# Shaping a nanobody against a PqqA binding protein

The starting design is a 115-residue nanobody (VHH), modelled with all three of its binding loops, CDR1 to CDR3, against a PqqA binding protein from Acetobacteraceae.

Target sequence: MTPLTEQDSPGFTRGYRLQHDKVRDQWLIQAPERALIADPIAAIVLQLLDGKRSVASIIDELCSRFDAPRETIAHDVMALLSGLIEKRVLRL

Starting nanobody: QVQLVESGGGLVQAGGSLRLSCAASGFKNDILEMAWYRQAPGKEREWVAAIYGDSGSTKYADSVKGRFTISRDNAKNTVYLQMNSLKPEDTAVYYCYVRAWRQYWGQGTQVTVSA

Predicted structure:
């Protein structure tokens, strides 16, 4: 399995999508047979995925929106996305 | 640099009211959550109320529902806790909490409710 890089453009694996539960005001990762509650930071990152946009571009946008060093945001985003790719929620 | 400054604590008689404020500075545009926690002597810190950045939705601990109201002024990046019908059990140090990319805590403000 090739390690994720900032030049990659991951997207959701078929059958997975991000969904907003408006009643509870929480984000869910909708899987084929279940839904998983997404952490608020995870939800923000996942809303920026479209399979075409690079991880670097996503990180740069988050740096303009949040008060944290780029290296912190990049580390957290890469860890999140790599973990979801390992679980086959996301694909390269 | 990020700062959270709480104010509005003090001594009040049971049945009275107080309004806590927490001014948040040093944040860019996105704050995901602002909340209040409290810690009474000899007890663990407990969540009291939260307001969420995207929707403005609010949630409350059962022990304060109907008595406390959390609100915010986005222009000032300030969160408020209006505390009505105060009870001696509400005596605690109240802490402001902000979640952006990281989590931030204020220094706390003392609320004392006398019988």

Every structure and outcome here comes from computational prediction and assessment of the interface, with nothing measured. Residues are numbered sequentially along each chain, without an antibody numbering scheme.

In CDR3, the binder's Trp101 lies among the target's Ile41, Leu62, Phe66, Ala68, Ile73 and Val77 and hydrogen-bonds to Asp76, while binder Arg102 bonds to target Thr72. In CDR1, Leu32 rests on target Ile41, Ile44 and Phe66, Lys28 bonds to the backbone of target Cys63 and Phe66, and Asp30 forms a salt bridge and a backbone hydrogen bond with target Arg65. Framework Val2 meets target Asp67, and Ser55 of CDR2 hydrogen-bonds to target Asp25.

## Trial 1: Gly26→Ile, Leu32→Met and Ser55→Asp

What happens when two CDR1 swaps are combined with a new negative charge in CDR2?

Result: The design ranks lower than the start, which is kept. It cannot be placed reliably on the target. Asp55 might repel target Asp25, the serine's former partner, but the three effects cannot be separated.

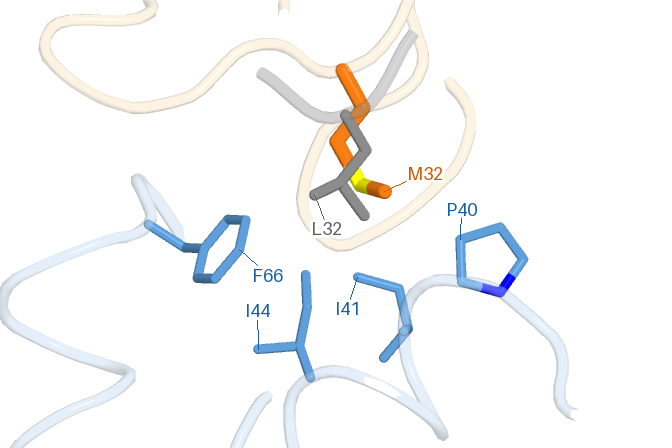
Leu32→Met, with the old side chain in gray, the new in orange, and target Pro40, Ile41, Ile44 and Phe66 in blue. Here and below, any dashes link polar atoms that lie close in one sampled model; only those that persist from model to model count as bonds in the text.

## Trial 2: Ser55→Met

How does a long, nonpolar side chain fare in place of this small CDR2 hydroxyl?

Result: The swap is predicted to strengthen binding greatly, giving a new best design so far. Serine offered a hydrogen bond to target Asp25. Methionine bonds to that residue through its backbone and lies against target His20, Lys22 and Asp25. Nearby, binder Tyr52 and Asp54 gain hydrogen bonds to target Arg24 and Asp25, respectively. The flexible chain probably covers nonpolar parts of these polar target residues and helps seat CDR2.

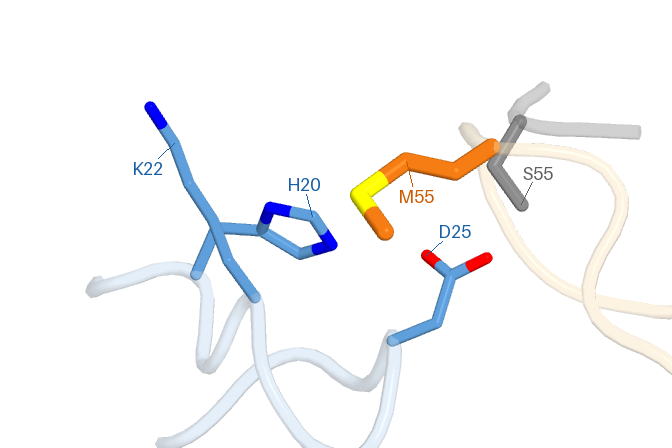
Ser55→Met beside target His20, Lys22 and Asp25.

## Trial 3: Leu32→Phe

With Met55 carried forward, what does an aromatic ring do at CDR1's hydrophobic contact?

Result: It ranks far lower, and leucine stays. Both side chains touch target Pro40, Ile41, Ile44 and Phe66. However, binder Asp30 loses its backbone bond and close fit with target Arg65, and Tyr52 loses its bond to target Arg24. In this setting, the ring may displace its neighbours.

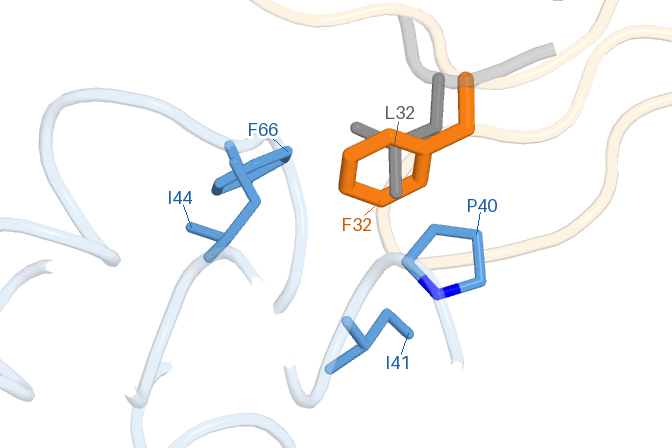
Leu32→Phe with target Pro40, Ile41, Ile44 and Phe66.

## Trial 4: Phe27→Trp, Asp30→Glu and Tyr52→Trp

What if three residues across CDR1 and CDR2 grow while keeping similar chemistry?

Result: The combination is predicted to weaken binding and is set aside. Glu30 preserves the aspartate's contacts, and Trp52 bonds to the target backbone at Asp25 instead of Arg24. Binder Lys28 loses its hold on target Cys63, Arg65 and Phe66, a plausible cost that cannot be assigned to one swap.

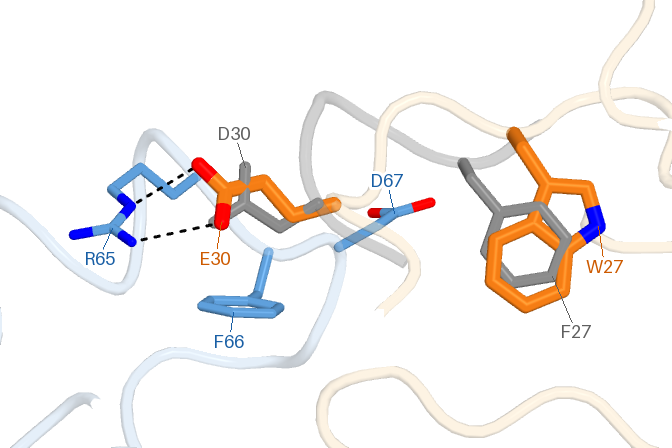
Asp30→Glu and Phe27→Trp near target Arg65, Phe66 and Asp67.

## Trial 5: Ala100→Phe

How does CDR3 respond to a second ring next to Trp101?

Result: The swap is predicted to be highly damaging, so alanine remains. Ala100 only grazes target Ile41, Phe66 and Asp67, and with phenylalanine no dependable binding arrangement emerges. There may be room here for little more than a methyl group.

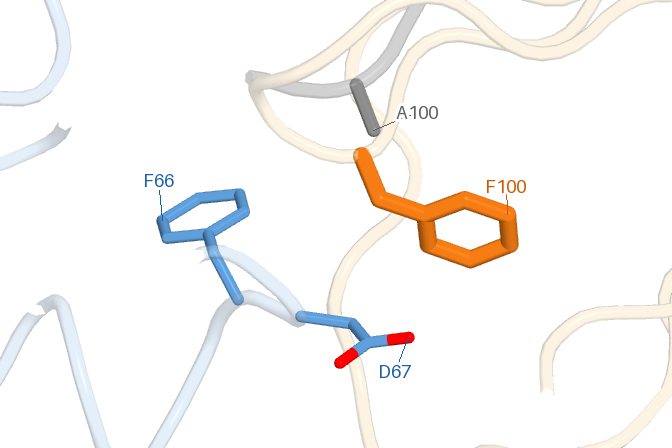
Ala100→Phe beside target Phe66 and Asp67.

## Trial 6: Phe27→Tyr

Does one added hydroxyl in CDR1 matter?

Result: This variant ranks lower and is dropped. Phe27 brushes target Asp67, whereas tyrosine makes no lasting contact. Binder Lys28 slips from target Arg65 and Phe66, and binder Asn29 loses its backbone bond to Arg65. Lys28 also lost contacts in the design containing Trp27, suggesting that Phe27 helps shape the loop.

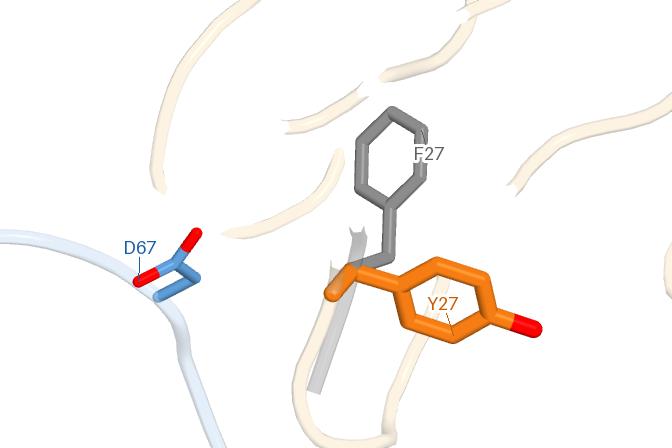
Phe27→Tyr near target Asp67.

## Trial 7: Arg99→Tyr

What comes of trading a positive charge in CDR3 for an aromatic side chain?

Result: The trade is predicted to impair binding severely and is not kept. Tyrosine rests on target Ile41, which arginine scarcely reached. Meanwhile, binder Leu32 leaves target Pro40, and Tyr52 leaves target Arg24 and Asp25. The local gain may come with a poorer overall fit in this design.

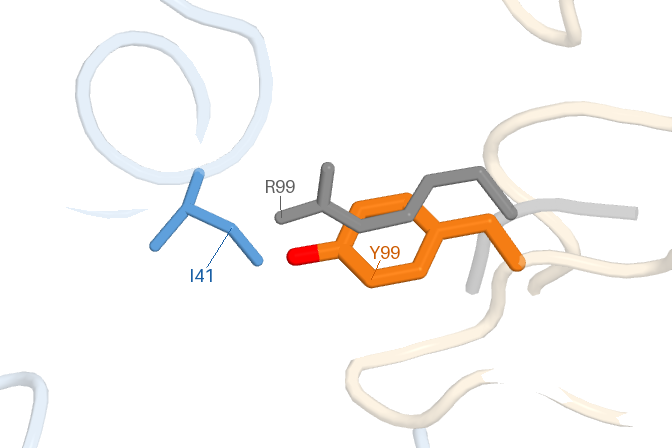
Arg99→Tyr beside target Ile41.

## Trial 8: Ser57→Asn

How does an amide compare with a hydroxyl at this CDR2 position?

Result: Asparagine ranks far lower, and serine stays. Ser57 sits snugly against target Asp25, bonding through both backbone and side chain. Asn57 keeps only a side-chain bond, and binder Leu32 and Tyr52 also lose contacts. The longer residue probably holds the loop away from Asp25.

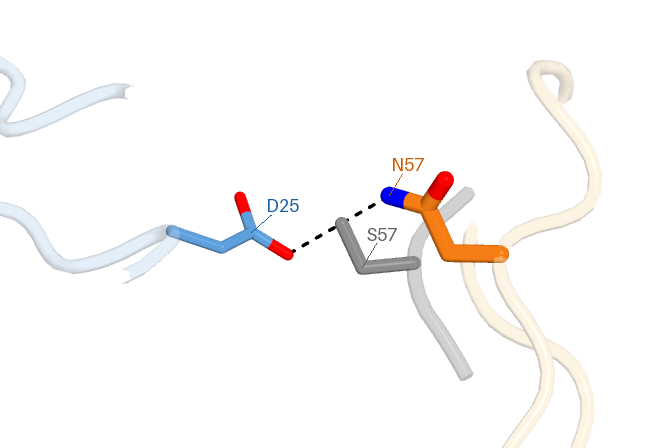
Ser57→Asn with target Asp25.

## Trial 9: Trp101→Met

What happens when a flexible hydrophobic chain replaces the tryptophan of CDR3?

Result: Binding is predicted to weaken sharply, and Trp101 is retained. The methionine variant has no well-defined position on the target. It presumably cannot fill the broad hydrophobic site between the target's helices, and it lacks the ring NH that can donate a hydrogen bond to target Asp76.

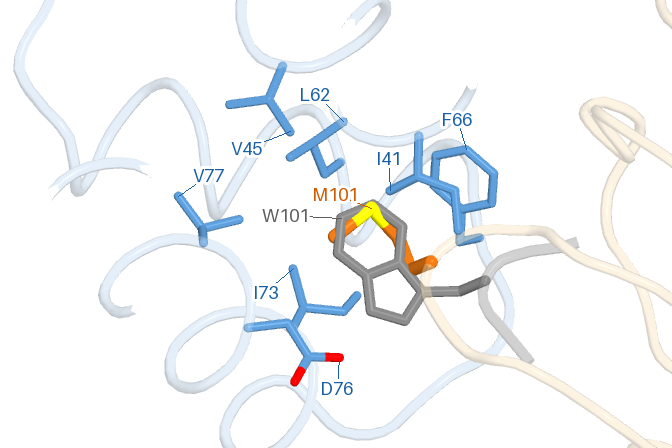
Trp101→Met among target Ile41, Val45, Leu62, Phe66, Ile73, Asp76 and Val77.

## Trial 10: Met55→Phe

Does position 55 of CDR2 distinguish between a nonpolar chain and a nonpolar ring?

Result: The ring is predicted to be very damaging, so Met55 stays. Phenylalanine still touches target His20 and Asp25, but gives up Lys22 and the backbone bond to Asp25. Binder Tyr52 and Asp54 lose hydrogen bonds too, although Arg99 gains a salt bridge to target Asp39. Methionine's flexible shape seems to matter beyond its hydrophobicity.

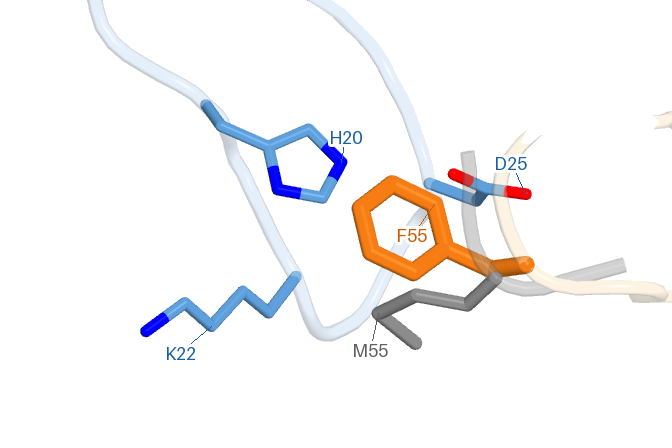
Met55→Phe beside target His20, Lys22 and Asp25.

## Trial 11: Gly53→Val

What does a branched side chain do in place of this CDR2 glycine?

Result: The design ranks much lower and is discarded. Glycine skims target Asp25, while valine finds no consistent partner. Binder Asn29, Leu32 and Tyr52 lose contacts with target Arg65, Pro40 and Arg24, respectively. Glycine may permit a loop shape that lets CDR1 and CDR2 settle together.

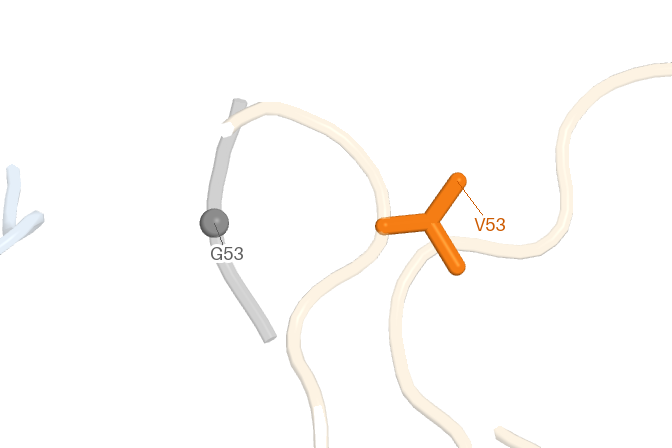
Gly53→Val, with the old binder laid onto the new pose and no target residue close enough to draw.

## Trial 12: Leu32→Phe, Arg99→Tyr and Gln103→His

What happens when the swaps from trials 3 and 7 arrive together, along with a histidine in CDR3?

Result: Together they are predicted to improve binding, and all three enter the best design so far. Phe32 keeps leucine's partners, and Tyr99 now rests on target Pro40, where alone it met Ile41. Neither glutamine nor histidine at 103 holds a stable contact. Binder Arg102 gains target Pro69, while Tyr52 and Asp54 lose contacts around target Arg24 and Asp25.

Each aromatic swap ranked far lower alone. The rings may accommodate each other around Pro40, or His103 may adjust CDR3, but no variant separates these possibilities.

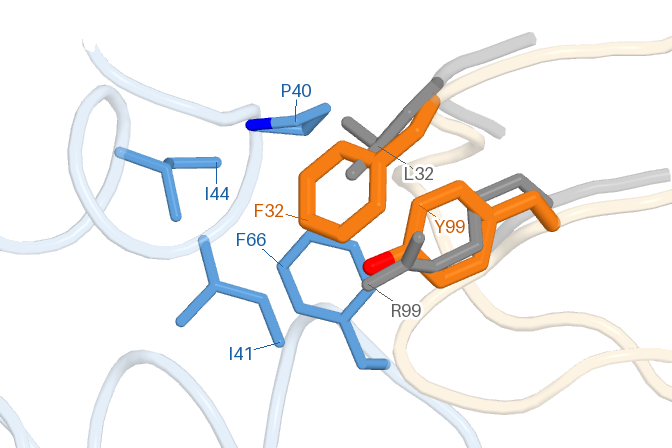
Leu32→Phe and Arg99→Tyr with target Pro40, Ile41, Ile44 and Phe66.

## Trial 13: Gly56→Tyr

How does the other CDR2 glycine take to a large side chain?

Result: The swap is predicted to be advantageous and joins the best design so far. Like glycine, Tyr56 makes only glancing contact with target Asp25, so direct packing does not explain the gain. Binder Asp54 recovers its backbone bond to Asp25, and their negative charges no longer sit close together, though Arg102 leaves target Pro69. The benefit may lie in a rearranged CDR2.

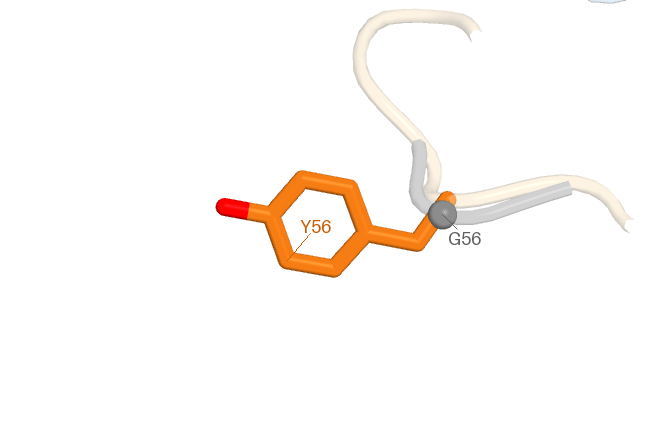
Gly56→Tyr, with no target residue near enough to draw.

## Trial 14: Gly26→Pro

What is the effect of stiffening the backbone at the start of CDR1?

Result: Proline ranks far lower, leaving glycine in place. The faint contact with target Asp67 disappears. Binder Arg102 picks up Asp67, but Val2 loses it, and Lys28 parts from target Cys63 and Phe66. Proline's restricted backbone probably disturbs the way CDR1 presents Lys28.

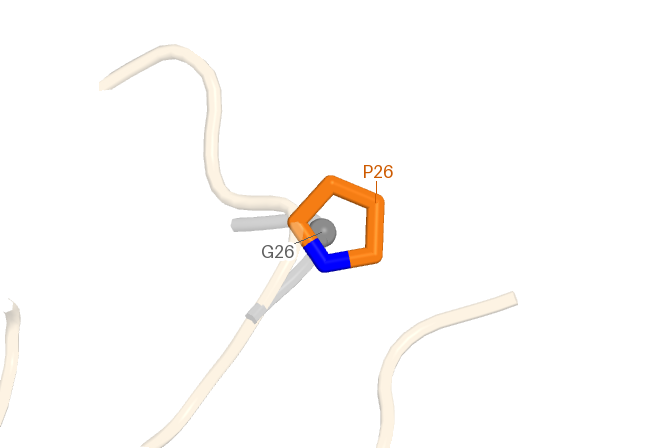
Gly26→Pro, with the old binder overlaid on the new pose and no target residue within drawing range.

## Trial 15: Phe32→Tyr

What does a hydroxyl do on the tip of this CDR1 ring?

Result: It is predicted to impair binding greatly, and Phe32 stays. Tyrosine keeps target Pro40 but loses Ile41, Ile44 and Phe66, and binder Ser57 loses its backbone bond to target Asp25. Burying an unpaired hydroxyl is costly, which may drive the ring off this hydrophobic patch.

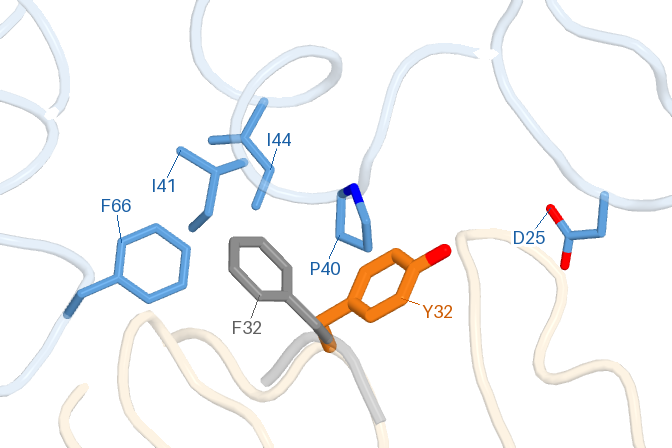
Phe32→Tyr with target Asp25, Pro40, Ile41, Ile44 and Phe66.

## Trial 16: Phe32→Pro

How does proline's compact, nonpolar ring fare at the same position?

Result: This design ranks much lower and is not carried forward. Its placement on the target is uncertain. Proline is probably too short to span the patch that phenylalanine covers, and it may also distort the backbone.

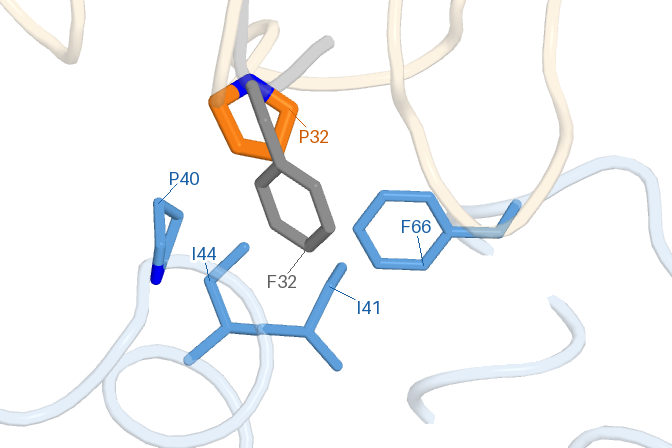
Phe32→Pro beside target Pro40, Ile41, Ile44 and Phe66.

## Trial 17: Asp30→Leu, Phe32→Leu and Tyr104→Leu

What follows from putting leucine at two CDR1 positions and one in CDR3?

Result: The set is predicted to weaken binding greatly and is dropped. No convincing complex forms in the prediction. Leucine can supply neither Asp30's salt bridge to target Arg65 nor Tyr104's hydrogen bond to the backbone of target Asp67. Leu32 served in earlier designs, but its surroundings have changed, so any of the three could contribute.

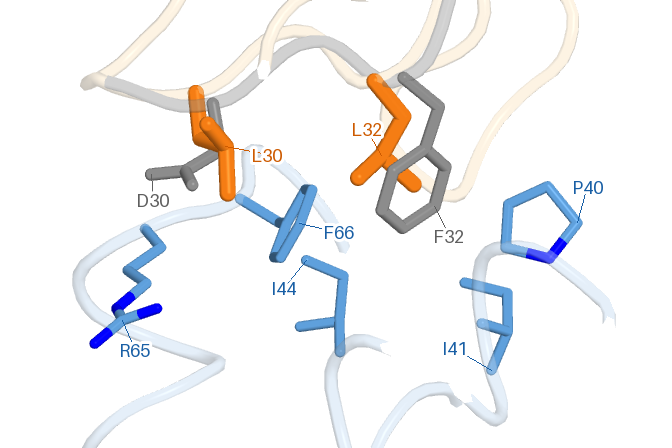
Phe32→Leu and Asp30→Leu with target Pro40, Ile41, Ile44, Arg65 and Phe66.

## Trial 18: Arg102→Phe

What if the arginine following Trp101 in CDR3 becomes aromatic?

Result: The swap is predicted to be strongly damaging, so arginine remains. Arg102 lies against target Ala68, whereas phenylalanine meets Asp67 and the nanobody shifts. Binder Asn29 gains contacts with target Arg65 and Phe66, but Val2 loses Asp67, and Lys28 loses target Cys63 and Phe66. Arginine may help maintain the angle of approach.

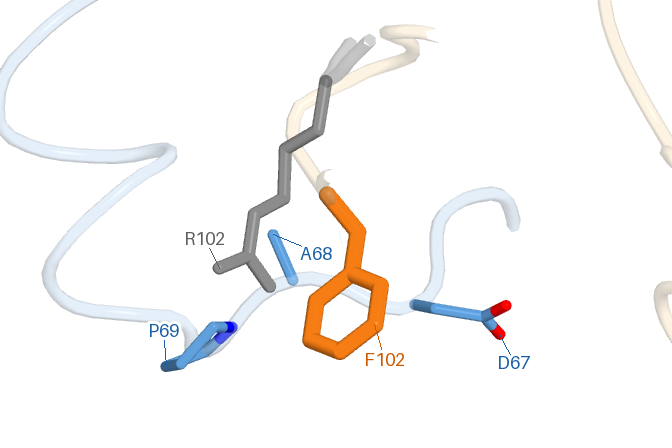
Arg102→Phe near target Asp67, Ala68 and Pro69.

## The final design

The best design overall comes from trial 13 and ranks far higher than the start, with a confidently predicted interface. It carries Leu32→Phe, Ser55→Met, Gly56→Tyr, Arg99→Tyr and Gln103→His.

Final nanobody: QVQLVESGGGLVQAGGSLRLSCAASGFKNDIFEMAWYRQAPGKEREWVAAIYGDMYSTKYADSVKGRFTISRDNAKNTVYLQMNSLKPEDTAVYYCYVYAWRHYWGQGTQVTVSA

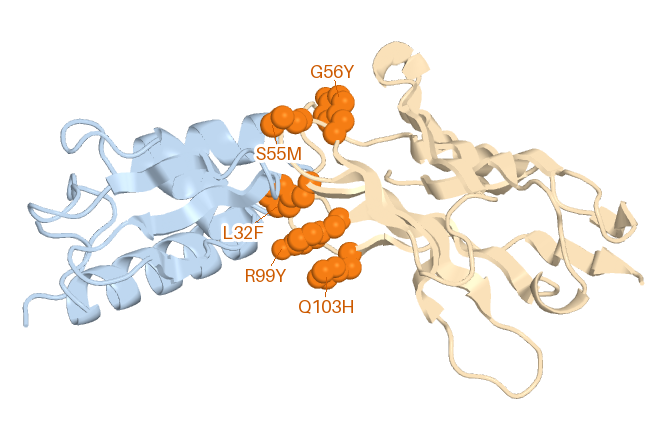
The whole final complex, with the target pale blue, the binder pale orange and side chains that differ from the start as orange spheres.

## What does this target want from a binder?

On the target's hydrophobic helical surface, the predictions favor Trp101, which combines broad packing with a hydrogen bond to target Asp76. They also favor a sizeable nonpolar residue at binder position 32, over target Pro40, Ile41, Ile44 and Phe66. Leucine is preferred in the earlier setting, and phenylalanine comes out ahead only in company with Tyr99 and His103.

Around target Asp25, they favor flexible Met55, small hydrogen-bonding Ser57, and Tyr56, whose benefit appears indirect. Along target Cys63 to Ala68, the favored design keeps Lys28, Asn29 and Tyr104 bonded to the target backbone, acidic Asp30 paired with Arg65, and Arg102 against Ala68.

The predictions disfavor added bulk at binder Gly53, Ser57 and Ala100, proline at 26 or 32, a ring hydroxyl at 27 or 32, and phenylalanine at 55 or 102. Several of these positions hardly meet the target, so a swap is best judged by what it does to the whole modelled interface.